# Shaping a minibinder against a LuxR-type helix-turn-helix protein

The target is an HTH LuxR-type domain-containing protein from a Planctomycetota bacterium, and the sequence used here may be just one domain of it.

Target sequence: MSQSPIDLTVSQNEIRLTPPRAVLLNKRQWSYLKKRYHMTPREIQIAQLVCQGLANEEIAKRLKIKNGTVKTHVRNLYRKLWVHNKISMLLRFVEDTNGLLDKSAV

The site spans helical residues, including V50 to Q52, K86 to S88, L90, L91 and V94, along with the strand residue V10 and loop residues such as P20, A22, L24 and G53.

The 76-residue minibinder starts as: GLPPYSELIIEKEKGRVIKVSSEDVDKDEIELAKVLVKKGASLRQILRALKAFMPDYEFEVKQKGKYIIIRFRRLD

Modelled complex:
């Protein structure tokens, strides 16, 4: 009964997850970011998967491309976003969209 | 022996950091955890994201009342 979804502790043995439905950024926020940073469709796909917490290897498998290609796209995103790592990339996305409203999320 | 765990405590509702128990935690790593909590990510989503961005660490994410507690240490 109390084995509900919120366990008090989650360890690395709990990695088997369905794709997350909790979204850090919504559809309008991604559309705004695409325009702001001139992201290609592939770059958007990779950025979204990074924000979902997927590792580069999982992204590569999901998109059916090589891990090295994922790394190259991530590096190109870094340049467009003026950042040096994935954490800064995510933080830039959140900061840039913080004022955008999505009535479905609130 | 085993390296000690470091600990980061974040108030769930506002994503406000209450405590950081290690000097090893980069400012951007703290901000990532805050954002995930503030956006309402589940404990599993937080764990998954942290492992993706910091693959050399192991993590334990738990909720205790209104707090999210992230314990971590380097795997090497």
């Amino acid at each position: 009964m109390s084995q509900s979804p919120i366990d008090l502790t989650v360890s690395q043995n709990e990695i088997r997850l369905t794709p997350p439905r909790a979204v850090l950024l919504n559809k309008r926020q991604w559309s705004y970011l695409k325009k702001r940073y001139h992201m290609t469709p592939r770059e958007i796909q990779i950025a979204q998967l990074v924000c979902q917490g997927l590792a580069n290897e999982e992204i590569a498998k999901r998109l059916k491309i090589k891990n090295g290609t994922v790394k190259t796209h991530v590096r190109n995103l870094y340049r467009k976003l003026w950042v040096h790592n994935k954490i800064s990339m995510l933080l830039r996305f959140v900061e840039d969209t913080n004022g955008l409203l999505d009535k479905s999320a609130v | 022996g085993l390296p000690p765990y470091s600990e980061l405590i974040i108030e769930k509702e506002k994503g406000r950091v209450i405590k950081v128990s290690s000097e090893d935690v980069d400012k951007d790593e703290i901000e990532l955890a805050k954002v995930l909590v503030k956006k309402g990510a589940s404990l599993r989503q937080i764990l998954r994201a942290l492992k993706a961005f910091m693959p050399d660490y192991e993590f334990e994410v738990k909720q205790k009342g209104k707090y999210i507690i992230i314990r971590f240490r380097r795997l090497d």

All structures and binding changes here come from computation, not measurement. Each round edits the reference, meaning the best design so far. At first that is the starting binder, which the model cannot place reliably on the target.

## Round 1: V35H, L43F, V61F

Aromatic rings replace aliphatic side chains in the binder's first helix, second helix and third strand, none with known contacts. In terms of predicted binding, this is a step backward from the reference. The placement stays uncertain, and no single edit can be blamed.

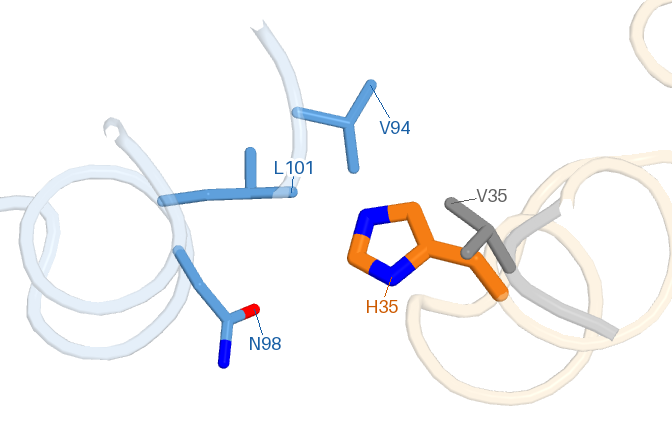
V35H near target V94, N98 and L101, with the old binder overlaid on the new pose, the old side chain gray, the new one orange and target residues blue. These views use one predicted model apiece and draw its polar contacts as dashes; the text follows the consensus of the predictions, so the two can differ.

## Round 2: E31R

This edit reverses a charge in the binder's first helix. The variant is predicted to engage the target less strongly than the reference. Neither design docks convincingly, so contacts offer no explanation.

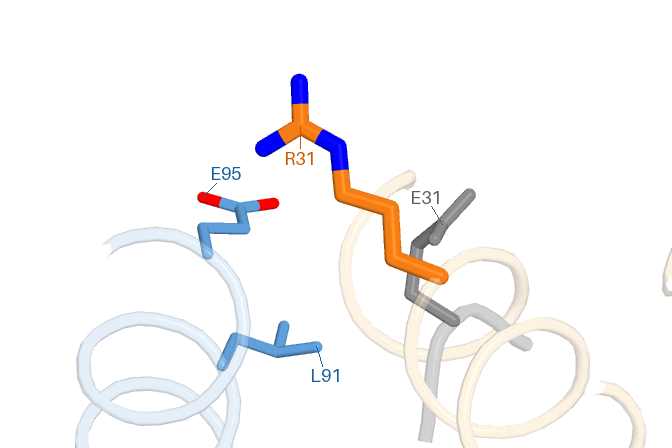
E31R with target L91 and E95.

## Round 3: D28L

An aspartate in the first helix becomes a leucine. The change is predicted to hurt binding. The pose is still unresolved, though losing a polar group here could plausibly matter.

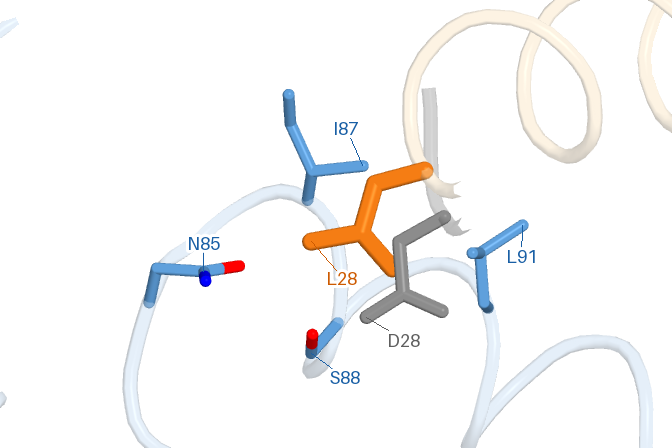
D28L with target N85, I87, S88 and L91.

## Round 4: L32F, E60A

A first-helix leucine grows into a phenylalanine, and the third strand loses a glutamate. Should the binder carry both edits, its affinity is expected to fall. No trustworthy interface emerges to separate their effects.

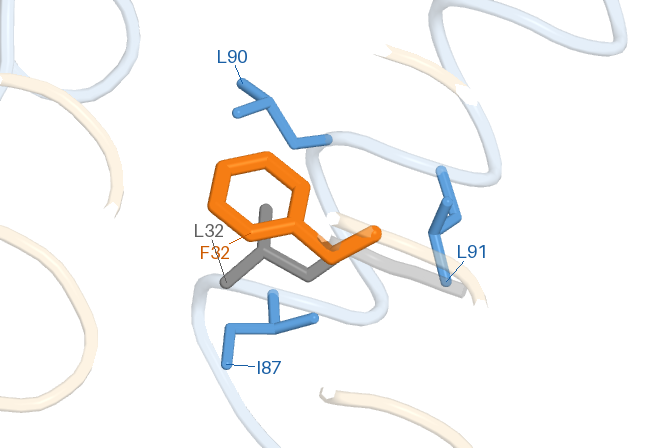
L32F with target I87, L90 and L91.

## Round 5: L43T

A leucine in the second helix becomes a smaller, polar threonine. The variant binds worse in the model. Threonine is the poorer helix former, but without a settled pose that reason is only a guess.

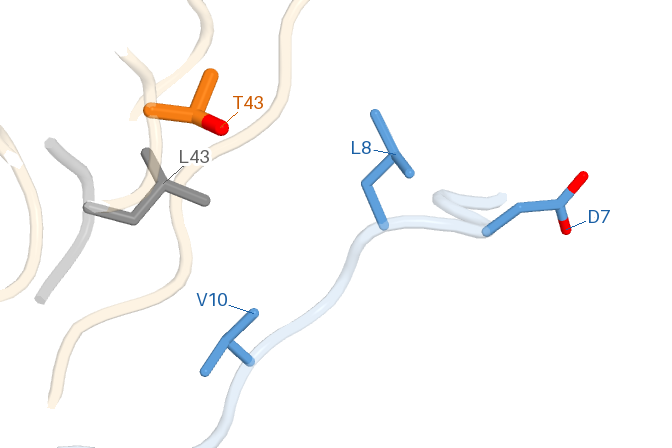
L43T with target D7, L8 and V10.

## Round 6: Q45V, R48N

Both edits shorten second-helix side chains, and one removes a positive charge. For predicted binding, the pair is a step down from the reference. The docking remains too uncertain to say why.

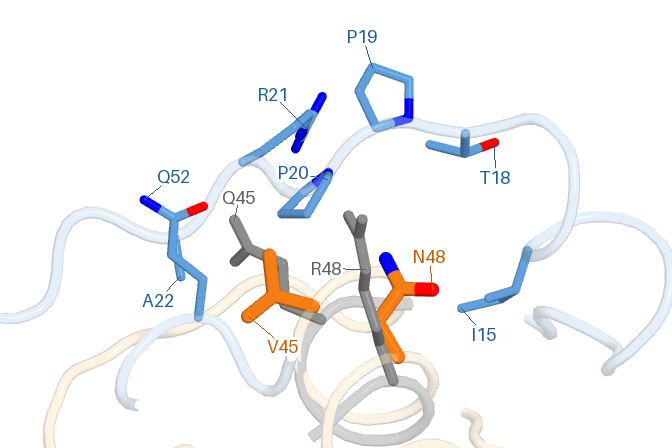
R48N and Q45V with target residues including T18, P19, A22 and Q52.

## Round 7: Q45L, E60K

The same second-helix glutamine becomes leucine, while a third-strand charge flips. The model has this variant engaging the target less strongly than the reference, again with no dependable pose. Both hydrophobic replacements for Q45 have come with a partner edit, so neither is tested cleanly.

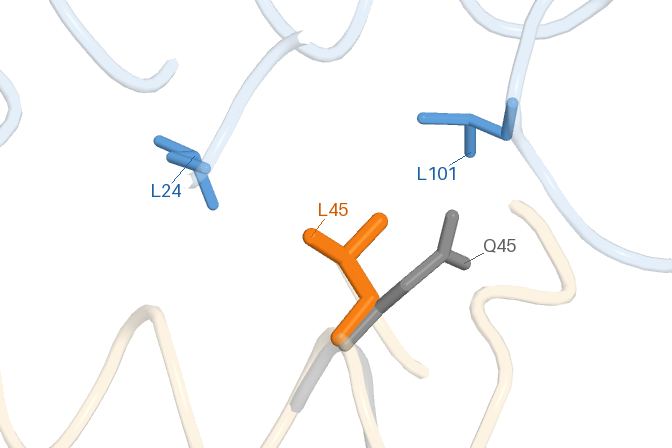
Q45L with target L24 and L101, the old binder superposed on the new pose.

## Round 8: G40D, K51E, F59Y

A loop glycine and a second-helix lysine turn acidic, and a third-strand ring gains a hydroxyl. Together these are predicted to hurt binding. The binder still finds no definite seat, leaving the cause open.

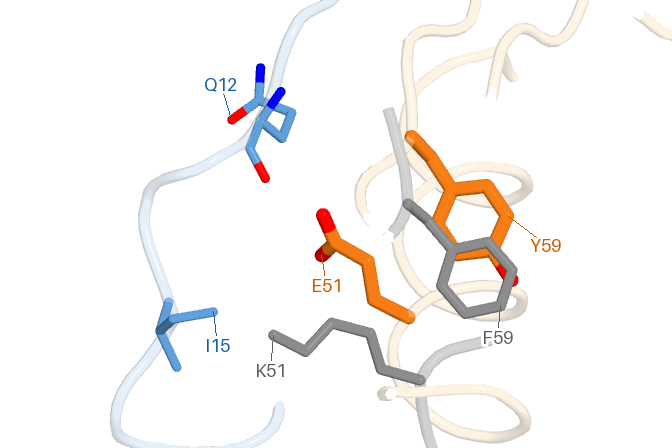
K51E and F59Y with target Q12 and I15.

## Round 9: A52M

A small second-helix alanine becomes a long methionine. With this edit, affinity is expected to drop. The position may have little room, although the uncertain pose cannot confirm that.

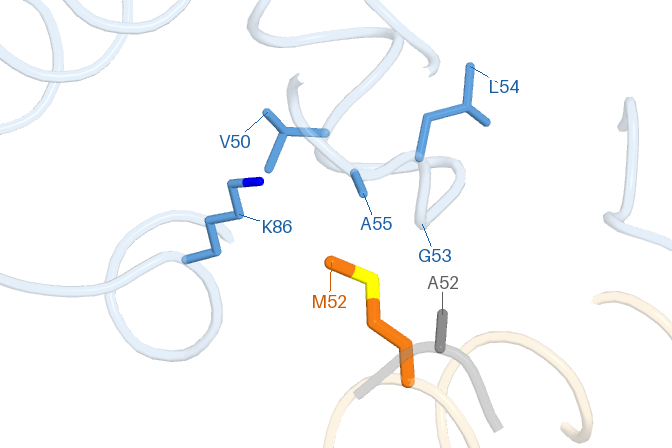
A52M with target V50, G53, L54, A55 and K86.

## Round 10: K39R, R44Q, R48S

A first-helix lysine becomes arginine, and two second-helix arginines become neutral. The variant is predicted to bind about as well as the reference, which stays in place. The pose is no clearer.

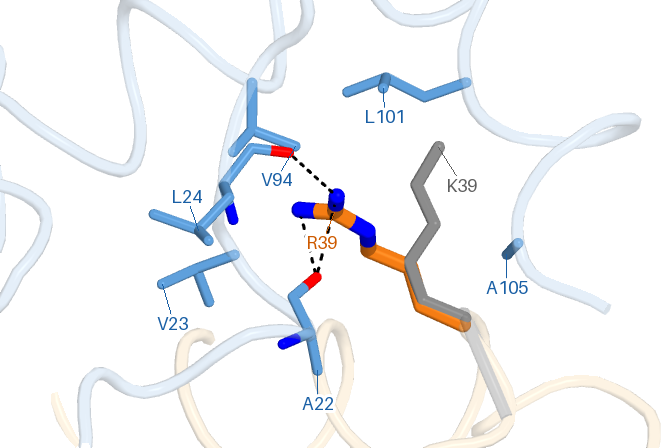
K39R with target residues including A22, L24 and V94, the old binder overlaid on the new pose.

## Round 11: D28F, L36Y, F59S

The first helix gains two aromatic rings and the third strand loses one. In modelled binding, this is a step backward, with no reliable contacts to interpret.

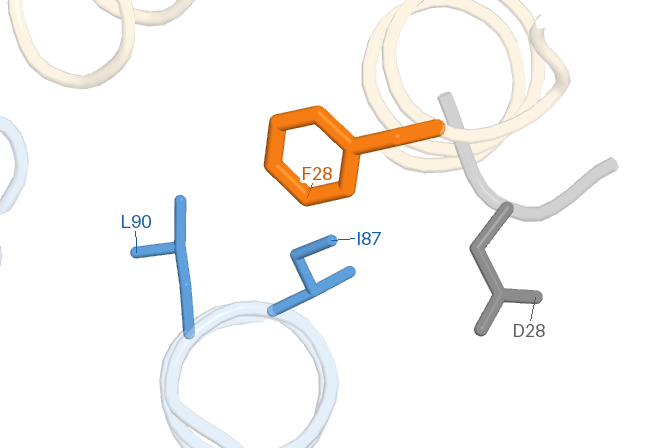
D28F with target I87 and L90, the old binder superposed on the new pose.

## Round 12: E11D, D28L

D28L returns, paired with a shorter acid in the first strand. The variant is predicted to engage the target less strongly than the reference and remains poorly placed. Every design with a hydrophobic residue at binder position 28 has now lost ground.

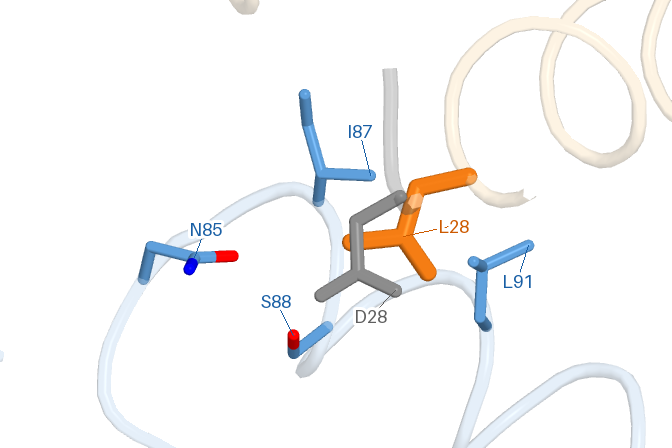
D28L with target N85, I87, S88 and L91.

## Round 13: K51R, Q63V

The second helix swaps one basic residue for another, and a third-strand glutamine becomes valine. The change is neutral for predicted binding. No clear pose appears, and the starting binder remains the reference.

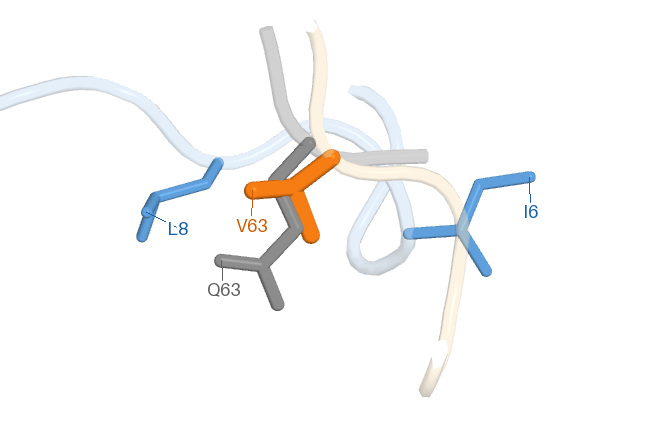
Q63V with target I6 and L8.

## Round 14: Y5W, R48E, M54I

A loop tyrosine becomes tryptophan, a second-helix arginine becomes glutamate, and the methionine just past that helix becomes isoleucine. Should the binder carry all three, its affinity is expected to rise, and this design becomes the reference.

There is now a pose to read. The binder's E48 rests against target P19, I54 grazes target I87, and W5 makes no consistent contact. These modest contacts hardly explain the gain, which belongs to the edits as a set.

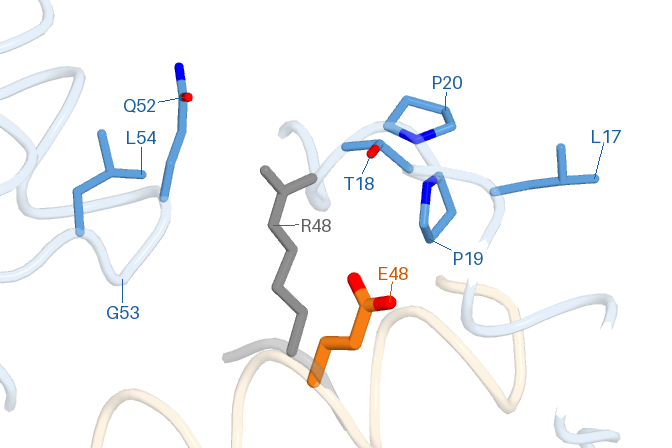
R48E with target residues including T18, P19, P20 and Q52.

## Round 15: A41L

Binder A41, in the loop between the helices, makes no lasting contact with the target. The leucine variant is predicted to bind far better and takes over as the reference.

L41 packs against target A22. Binder F53 also picks up target Q52, while E48 lets go of P19. Since the edit stands alone, the credit is clear. Leucine probably reaches a nonpolar patch that alanine is too short to cover.

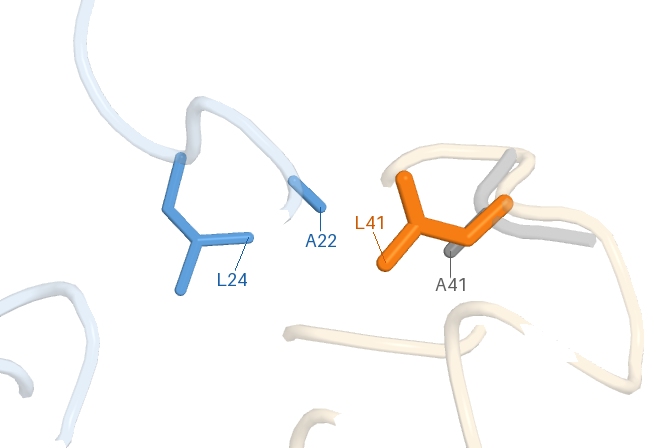
A41L with target A22 and L24, the old binder overlaid on the new pose.

## Round 16: F53Q

Binder F53, at the end of the second helix, lies against target C51, Q52, G53, K86, I87 and L90. In terms of predicted binding, glutamine here is a large step backward.

The model can no longer place the binder with confidence. The ring likely acts as an anchor, covering backbone and hydrophobic side chains in a way that a flexible, polar amide cannot.

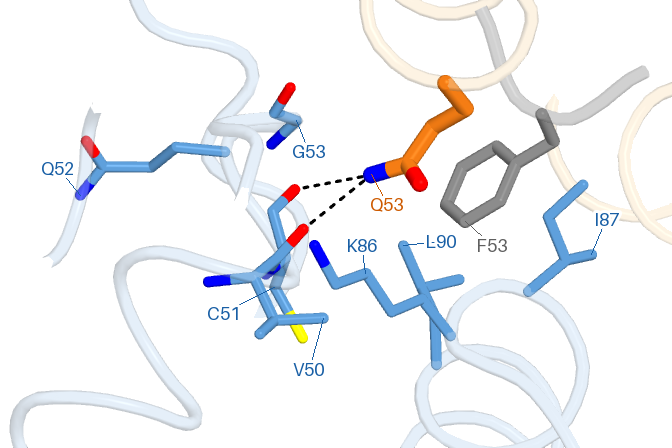
F53Q with target residues including C51, Q52, G53, K86, I87 and L90.

## Round 17: E31R, A49M

Binder E31 in the first helix leans on target L91, while A49 in the second has no persistent partner. The double variant is predicted to engage the target more strongly and becomes the reference.

R31 keeps the L91 contact, and M49 reaches target A22 and Q52. The pose shifts: binder L32 gains L90, L41 gains L24, and F53 gives up C51 and Q52. Methionine plausibly fills space that alanine leaves empty. E31R alone is unfavorable in round 2, but that background differs, so neither edit can claim this gain by itself.

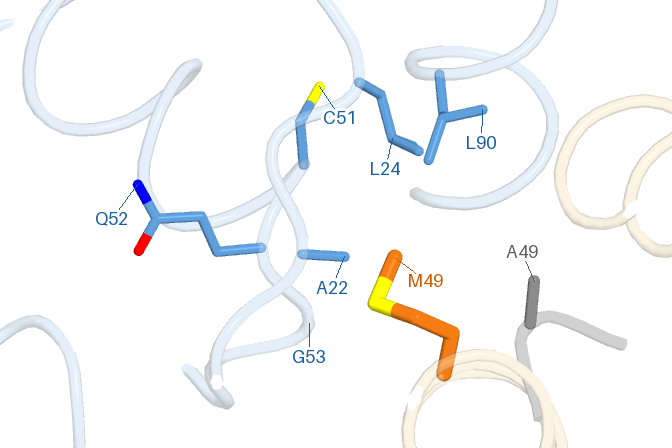
A49M with target residues including A22, L24, Q52 and L90.

## Round 18: V35E, E48D

Binder V35 in the first helix packs against target V94, and E48 in the second has no regular contact. Making the first acidic and shortening the second is predicted to hurt binding.

E35 still meets V94, and D48 touches target P19. A carboxylate against valine is probably a poor trade for hydrophobic packing, though E48D may contribute.

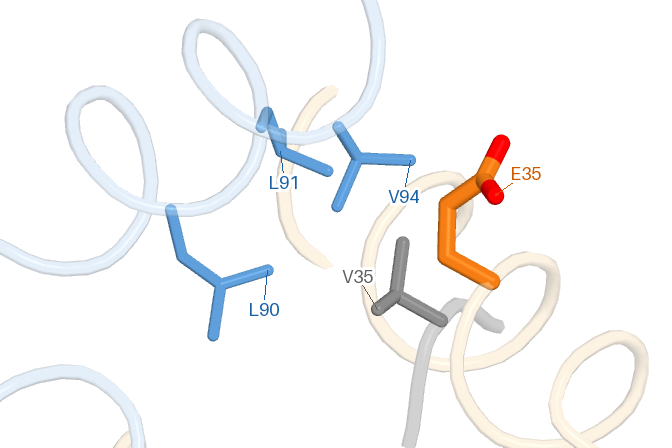
V35E with target L90, L91 and V94.

## Round 19: V35A, I54T

Binder V35 sits against target V94, and the loop residue I54 just brushes target I87. With alanine and threonine in their places, affinity is expected to fall.

A35 only skims L91 and V94, while T54 stays marginal at I87. Binder D28 moves from L91 to I87, and E60 picks up target T9. Alanine may be too small to preserve the packing, but the two edits are not separated.

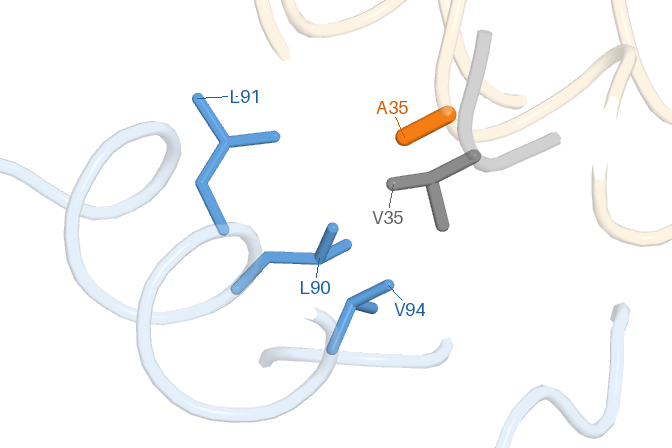
V35A with target L90, L91 and V94.

## What this target wants from a binder

The best design is the round 17 reference, carrying Y5W, E31R, A41L, R48E, A49M and M54I. It has a confidently modelled interface and is predicted to bind far better than the start.

Final sequence: GLPPWSELIIEKEKGRVIKVSSEDVDKDEIRLAKVLVKKGLSLRQILEMLKAFIPDYEFEVKQKGKYIIIRFRRLD

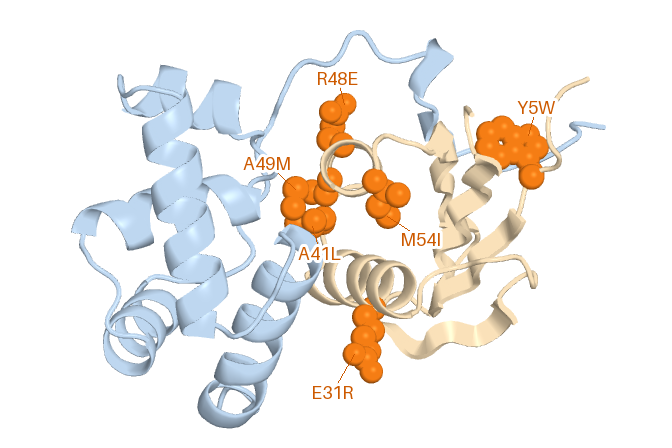
The whole final complex, with the target pale blue, the binder pale orange and side chains that differ from the start as orange spheres.

The predictions favor a largely hydrophobic face built from both binder helices and the loop between them. The firmest evidence supports an aromatic ring at binder position 53, against target G53, K86, I87 and L90, and a leucine-sized side chain at 41, against target A22 and L24. Beside them, binder M49 covers A22 and Q52, L47 meets V10, and the small A52 lies against G53.

Along the first helix, the model favors aliphatic packing: binder L32 on target I87 and L90, V35 on V94, and L36 on L24. R31 also rests on target L91. Polar residues flank this stretch, with binder D28 hydrogen-bonding to target S88 and K39 to the backbone of L24. The S88 bond may be why hydrophobic replacements for D28 fare poorly, although those rounds lack reliable poses.

The predictions argue most strongly against trading the binder's F53 ring for a polar amide or leaving only alanine at 41. More tentatively, they disfavor a hydrophobic residue at 28, extra bulk at 52 and threonine at 43. Valine is also worth keeping at 35, where histidine, glutamate and alanine all appear in designs predicted to bind worse, though always alongside other edits.